The target is a DUF3168 domain-containing protein from Atopobiaceae.

Target sequence: MNYDVLSELTKYISQKLNVPASTRVPAREPKEFITLTRTGGSATIGWDTANLAVQAWSATDAAAYKLALAVRLLLLECWQELDKVIKVEVQSIYDFPDPDSKKYRYQLDVYVTTRL

Starting binder sequence: SLPEDMVREAARDTGVSEEEIRRLAREVADEVAGSPAEAEELYPYVLVEAADVLFKQKRRYGEVGSPADQRRFYGELRAFARLVRDRIREAHQ

Modelled complex:
């Protein structure tokens, strides 16, 4: 059974930052929240690399950016607490407005490699 | 590549040389493999695991033991190597 990196990272981020995190936008959106989706990846017999879109949502642009920076720091500095995670790369962080939402959103493009 | 990147990063963080990390991984791959060809196929996976264990020990505890002090982790490395070896063999069937 492959390691469910999306589920494990979602739980980890939520617990560490005390902010709701999910793999879909909740029907009742909190003031602040984080979403994670898998956008691609590759695998070998011994490891898997997931390409993830991590989005930080908040009521103001400044708050969304600050949340995105907190996620970025957590992923870069603390990923070692996740036993199956062996490498994390944060490729970018950028403003990613959702035209259908009244909330502001920033996106992190993240590669996460896990071992079997 | 992932193995090369991880070895470089682990050596930088831990002070264990890249050469020593590769030697440990080669030793375990050779021990676990049933042939030189299998050892070569297995080696990059064992190398990734060895680098990861050393890196995480440094990050979690602030230090790593010498290779001699780390004999206990050989068991873990062998167990991982056998797991990957078995998957490689199954894939060749």
């Amino acid at each position: 059974m492959n390691y469910d990196v999306l589920s494990e990272l979602t739980k980890y981020i939520s617990q560490k930052l005390n902010v709701p995190a999910s793999t879909r936008v909740p029907a009742r959106e909190p003031k602040e929240f984080i979403t994670l989706t898998r956008t691609g990846g590759s695998a070998t017999i011994g490891w898997d690399t997931a390409n993830l879109a991590v989005q930080a949502w908040s009521a103001t642009d400044a708050a969304a950016y600050k949340l995105a920076l907190a996620v970025r720091l957590l992923l870069l500095e603390c990923w070692q607490e996740l036993d199956k995670v062996i490498k994390v790369e944060v490729q970018s962080i950028y403003d990613f407005p959702d035209p259908d939402s009244k909330k502001y959103r920033y996106q992190l493009d993240v590669y996460v490699t896990t071992r079997l | 590549s992932l193995p090369e990147d991880m070895v470089r990063e682990a050596a930088r963080d831990t002070g264990v040389s890249e050469e020593e990390i590769r030697r440990l991984a080669r030793e375990v791959a050779d021990e676990v493999a049933g042939s030189p060809a299998e050892a070569e196929e297995l080696y990059p996976y064992v190398l990734v695991e060895a680098a990861d264990v050393l890196f995480k020990q440094k990050r979690r505890y602030g230090e790593v033991g010498s290779p001699a002090d780390q004999r206990r982790f050989y068991g873990e490395l062998r167990a991982f190597a056998r797991l990957v070896r078995d998957r490689i063999r199954e894939a060749h069937q």

All structures and effects on binding described here are computed predictions, not measurements.

## Candidate 1: positions 49 and 75

With binder Glu49 to Leu and Gly75 to Arg, the design is predicted to bind far better. Glu49, on helix 3, forms a salt bridge with target Arg115; leucine gives that up but still lies against the arginine. Nearby, binder Lys56 moves a hydrogen bond from the backbone of target Asp83 to that of Trp79, and binder Arg60 gains a salt bridge with target Asp83. Arg75, on helix 4, makes no lasting contact, so leucine is the likelier cause, though neither mutation is tested alone. Both enter the parent sequence.

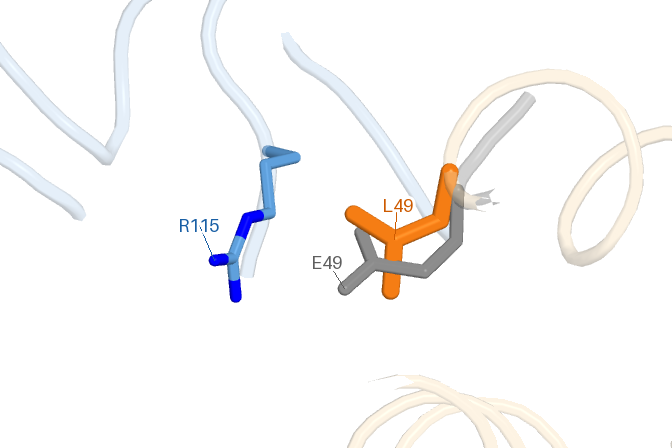
Glu49 to Leu beside target Arg115, with the old side chain gray, the new one orange and the target blue. Here and below, any dashes link polar atoms that lie close in one sampled model; the description keeps to bonds found in a majority of the models.

## Candidate 2: positions 52 and 80

With Asp52 to Leu and Phe80 to Asn, the binder is expected to hold the target far less firmly. In the parent sequence, Asp52 on helix 3 rests against target Ile86, and Phe80 on helix 4 against target Arg115 and Leu116. The variant cannot be placed reliably on the target, so I cannot tell which change does the damage. Neither is kept.

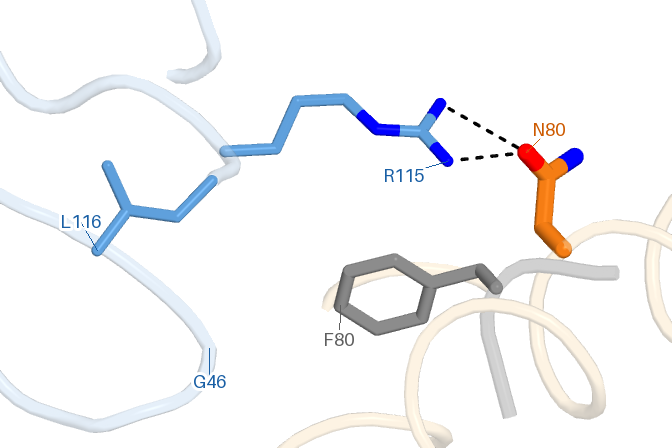
Phe80 to Asn, with target Gly46, Arg115 and Leu116.

## Candidate 3: positions 60 and 87

The predicted effect of binder Arg60 to Leu and Arg87 to Ile is much weaker binding. Arg60 on helix 3 pairs with target Asp83, while Arg87 on helix 4 lies against target Ile45 and Leu116. The shorter, uncharged replacements presumably sacrifice both the salt bridge and some reach, but no dependable complex emerges to show it. The parent sequence stands.

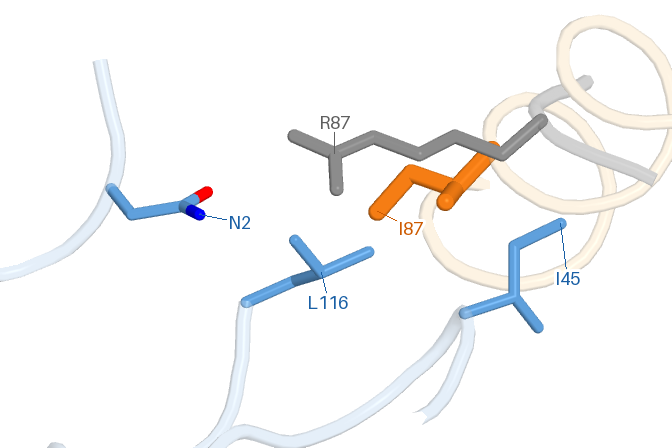
Arg87 to Ile overlaid on the parent pose, with target Asn2, Ile45 and Leu116.

## Candidate 4: positions 56 and 87

For binder Lys56 to Trp and Arg87 to Trp, the computed effect is strongly unfavorable. Lys56 on helix 3 donates hydrogen bonds to the backbone of target Trp79 and Val85, an arrangement a rigid indole is unlikely to reproduce. Trp87 may also fit poorly against target Ile45 and Leu116. The variant's position on the target is uncertain, and both mutations are dropped.

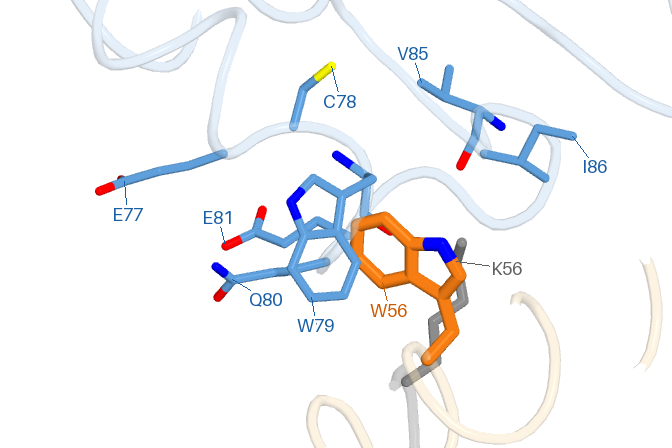
Lys56 to Trp overlaid on the parent pose, with target residues including Trp79, Gln80 and Val85.

## Candidate 5: positions 55 and 84

The binder carrying Phe55 to Tyr and Val84 to Ala is predicted to bind worse. Either ring at 55, on helix 3, meets target Trp79. Val84 on helix 4 grazes target Ile45, Gly46 and Leu116, whereas alanine grazes only Leu116, and binder Phe80 and Leu83 both lose their packing against that leucine. Helix 4 may therefore sit more loosely, although the tyrosine could contribute too. Neither is retained.

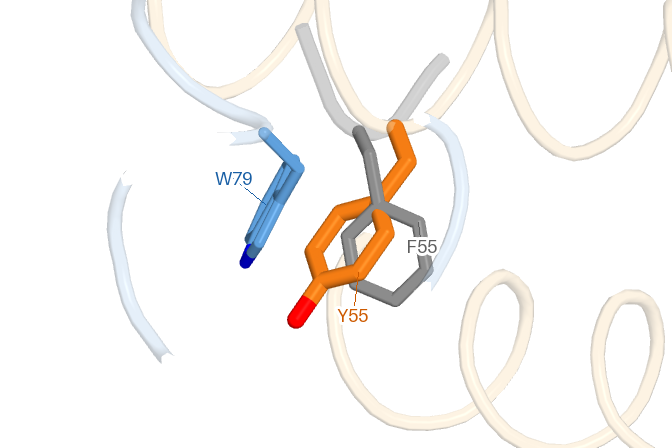
Phe55 to Tyr beside target Trp79.

## Candidate 6: position 88

With Ile88 to Phe, the modelled binder holds the target less firmly. Both side chains reach from helix 4 to target Ile45, and binder Lys56 trades its backbone hydrogen bond from target Trp79 to Asp83. The contacts offer no clear explanation; perhaps the ring is too bulky beside this loop. Ile88 stays.

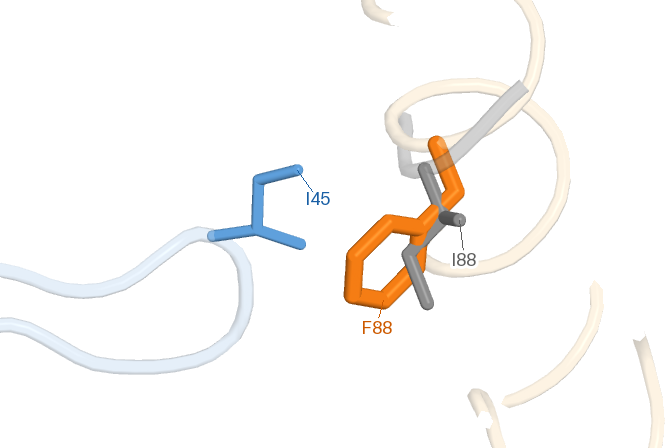
Ile88 to Phe beside target Ile45.

## Candidate 7: position 80

Binder Phe80 to Tyr is expected to strengthen binding. The ring still lies against target Arg115 and Leu116, and the residue now also hydrogen-bonds to the backbone of target Gly46. The added hydroxyl plausibly secures helix 4 to that loop at no cost in packing. Tyr80 joins the parent sequence.

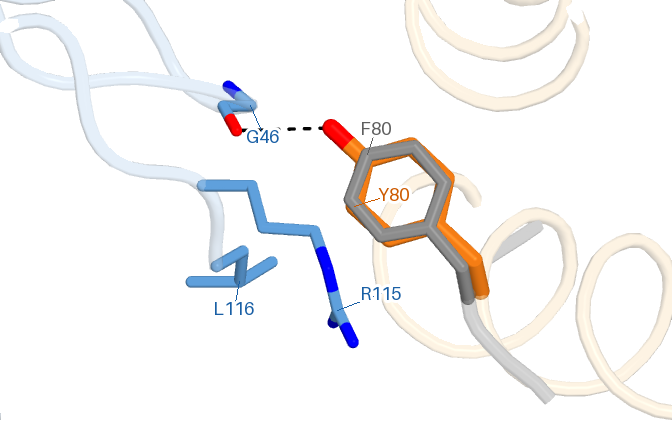
Phe80 to Tyr, with target Gly46, Arg115 and Leu116.

## Candidate 8: position 80 again

For binder Tyr80 to Asp, the computed effect on binding is about neutral. Aspartate loses the contacts with target Gly46 and Leu116 but forms a salt bridge with target Arg115, as binder Asp52 now does too. Charge pairing seems to compensate, so a ring is apparently not essential here. With nothing gained overall, Tyr80 stays.

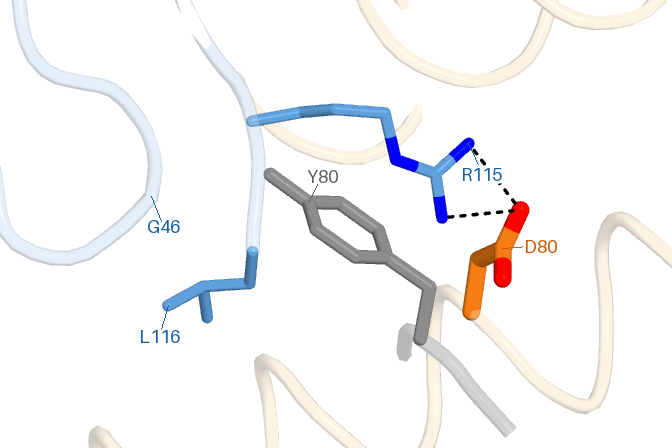
Tyr80 to Asp, with target Gly46, Arg115 and Leu116.

## Candidate 9: positions 49 and 83

The binder with Leu49 to Glu and Leu83 to Ala is predicted to bind worse. Glutamate restores the salt bridge with target Arg115, while alanine on helix 4 hardly reaches target Leu116, which Leu83 covered. This agrees with a preference for leucine at 49, perhaps because partly burying a carboxylate is costly, but the lost packing at 83 could equally explain it. Both leucines remain.

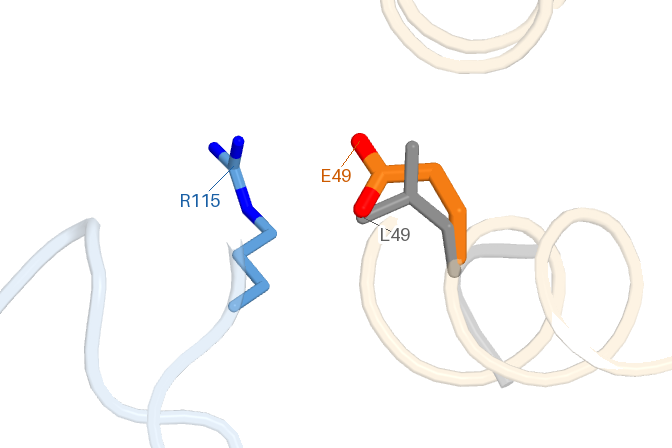
Leu49 to Glu beside target Arg115.

## Candidate 10: positions 69 and 90

With Asp69 to Ala and Glu90 to Ala, the binder is expected to hold the target about as firmly. Neither helix 4 position makes a persistent target contact before or after, which probably explains the indifference. A salt bridge appears between binder Glu76 and target Arg115 without evident benefit. The parent sequence is unchanged.

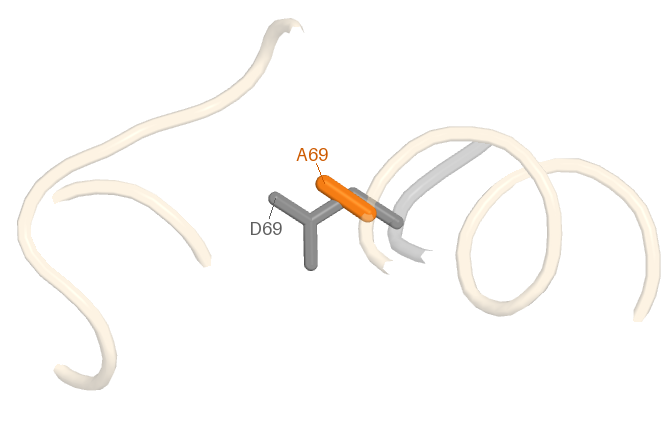
Asp69 to Ala, with no target residue near enough to show.

## Candidate 11: positions 6 and 59

Binder Met6 to Arg and Arg59 to Gln are predicted to weaken binding greatly. Met6 on helix 1 covers target Ile86, and Arg59 on helix 3 lies along target Trp79 and Gln80. Arginine at 6 would bring charge onto a hydrophobic side chain next to target Lys87, while glutamine at 59 has less reach. Without a reliable structure for the variant, both explanations are conjecture. The pair is discarded.

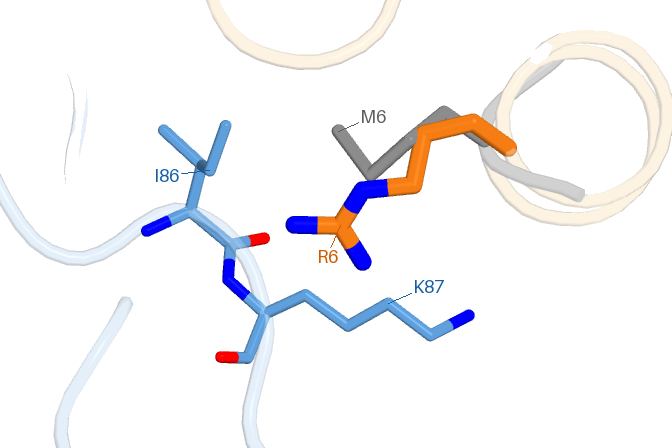
Met6 to Arg overlaid on the parent pose, with target Ile86 and Lys87.

## Candidate 12: positions 48 and 88

For binder Val48 to Ile and Ile88 to Ala, the modelled effect is unfavorable. Position 48 on helix 3 stays against target Trp47, but Ala88 only brushes target Ile45, where isoleucine packed. That is the visible loss, although a poorer fit of Ile48 cannot be excluded. Neither goes forward.

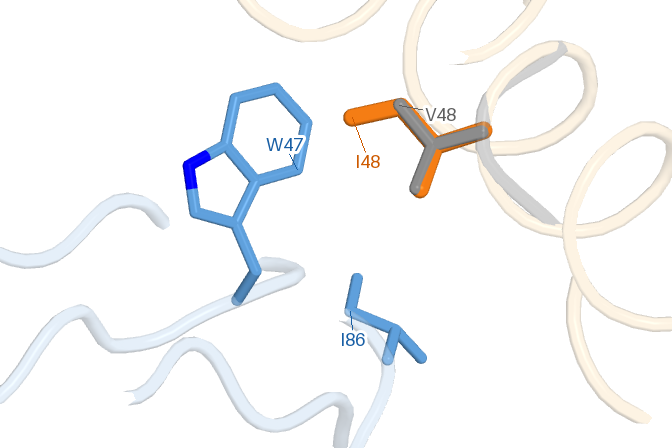
Val48 to Ile, with target Trp47 and Ile86.

## Candidate 13: positions 55 and 72

The binder carrying Phe55 to Lys and Arg72 to Glu is predicted to bind better. Lysine takes over the phenylalanine's contact with target Trp79, where its methylenes could cover the indole and its charge could interact with the ring. Position 72 on helix 4 has no regular target contact in either form, though reversing its charge might act at a distance. The contacts do not settle which matters, and both enter the parent sequence.

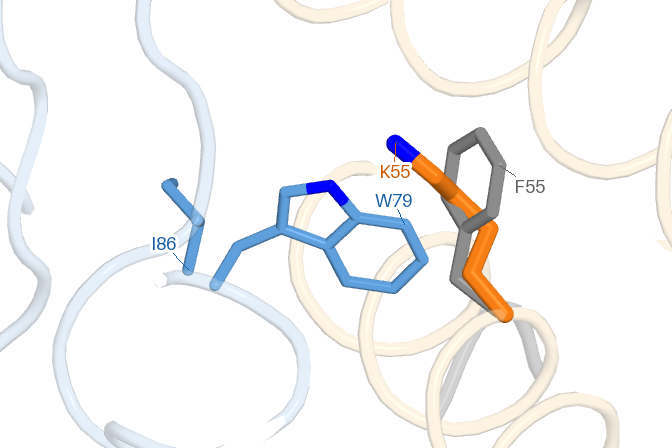
Phe55 to Lys, with target Trp79 and Ile86.

## Candidate 14: position 88

With Ile88 to Asp, the modelled binder holds the target about as firmly. Aspartate still meets target Ile45, suggesting that size matters more here than hydrophobicity. Binder Lys56 loses its hydrogen bond to the backbone of target Trp79, so that particular bond looks dispensable. Ile88 is kept.

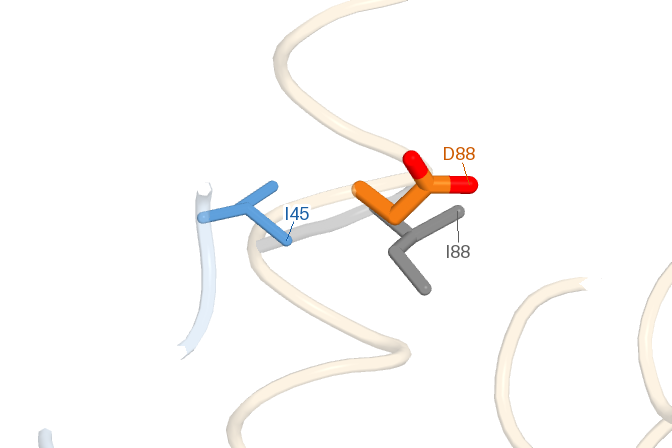
Ile88 to Asp beside target Ile45.

## Candidate 15: positions 48 and 88

Binder Val48 to Leu and Ile88 to Leu leave predicted binding much as it was. Leu48 keeps the contact with target Trp47 and also reaches Ile86, while Leu88 preserves the one with target Ile45. Binder Leu2 shifts from target Lys87 to Thr113, and binder Glu76 pairs with target Arg115. This looks like an equivalent way of filling the same space, and the parent sequence stands.

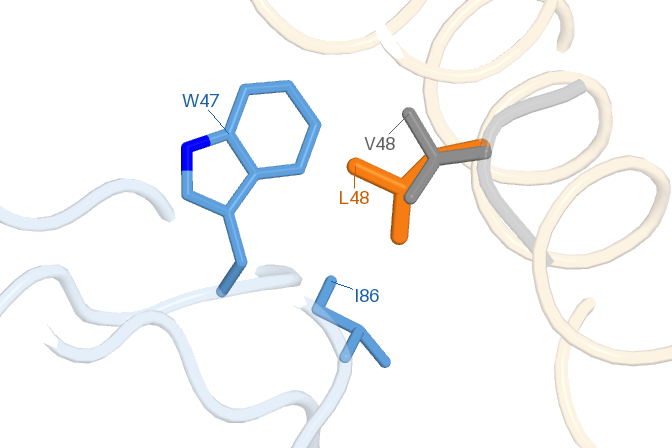
Val48 to Leu, with target Trp47 and Ile86.

## Candidate 16: position 5

For binder Asp5 to Glu, the computed effect is roughly neutral. Asp5 on helix 1 sits near the like charge of target Glu89. The longer glutamate reaches target Lys87 and forms a salt bridge, but remains close to Glu89. Solvent exposure or the lingering repulsion may limit the benefit, and Asp5 stays.

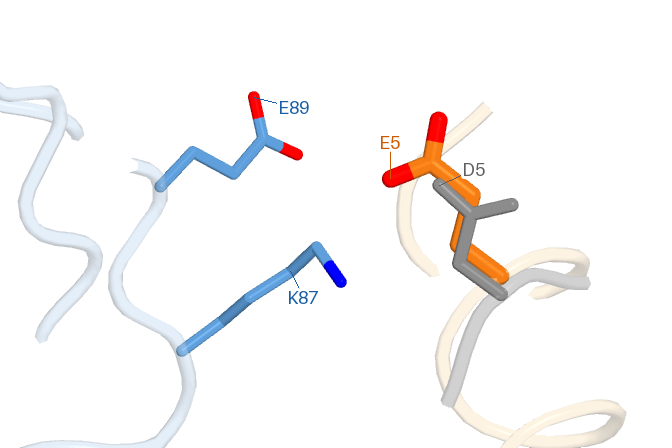
Asp5 to Glu, with target Lys87 and Glu89.

## What the predictions favor

The best design is candidate 13, predicted to bind far better than the start and with a confidently modelled interface. It carries Glu49 to Leu, Phe55 to Lys, Arg72 to Glu, Gly75 to Arg and Phe80 to Tyr.

Final binder sequence: SLPEDMVREAARDTGVSEEEIRRLAREVADEVAGSPAEAEELYPYVLVLAADVLKKQKRRYGEVGSPADQREFYRELRAYARLVRDRIREAHQ

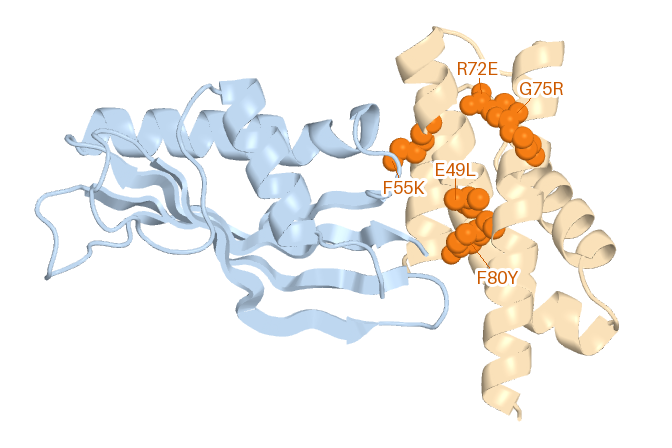
The final complex, with the target pale blue, the binder pale orange and the mutated side chains as orange spheres.

The favored designs cover target Trp47 with binder Leu2, Pro3, Tyr45 and Val48, and target Ile86 with binder Met6 and Asp52. Along helix 3, the predictions favor long, basic side chains: binder Lys55 and Arg59 against target Trp79, binder Lys56 bonding to the target backbone, and binder Arg60 pairing with target Asp83.

Around target Arg115 and Leu116, they favor leucines at binder positions 49 and 83, arginine at 87, and a residue at 80 that combines packing with a polar interaction, either tyrosine or aspartate. Facing target Ile45, binder position 88 suits a medium-sized side chain, polar or not.

The predictions argue against phenylalanine at binder position 88. More tentatively, because these mutations come only in pairs, they argue against alanine at 83, 84 or 88, charge at 6, and replacing the basic residues at 56, 59, 60 and 87. The preferences at 49 and 55 carry the same caveat. An added salt bridge is not enough by itself to improve predicted binding.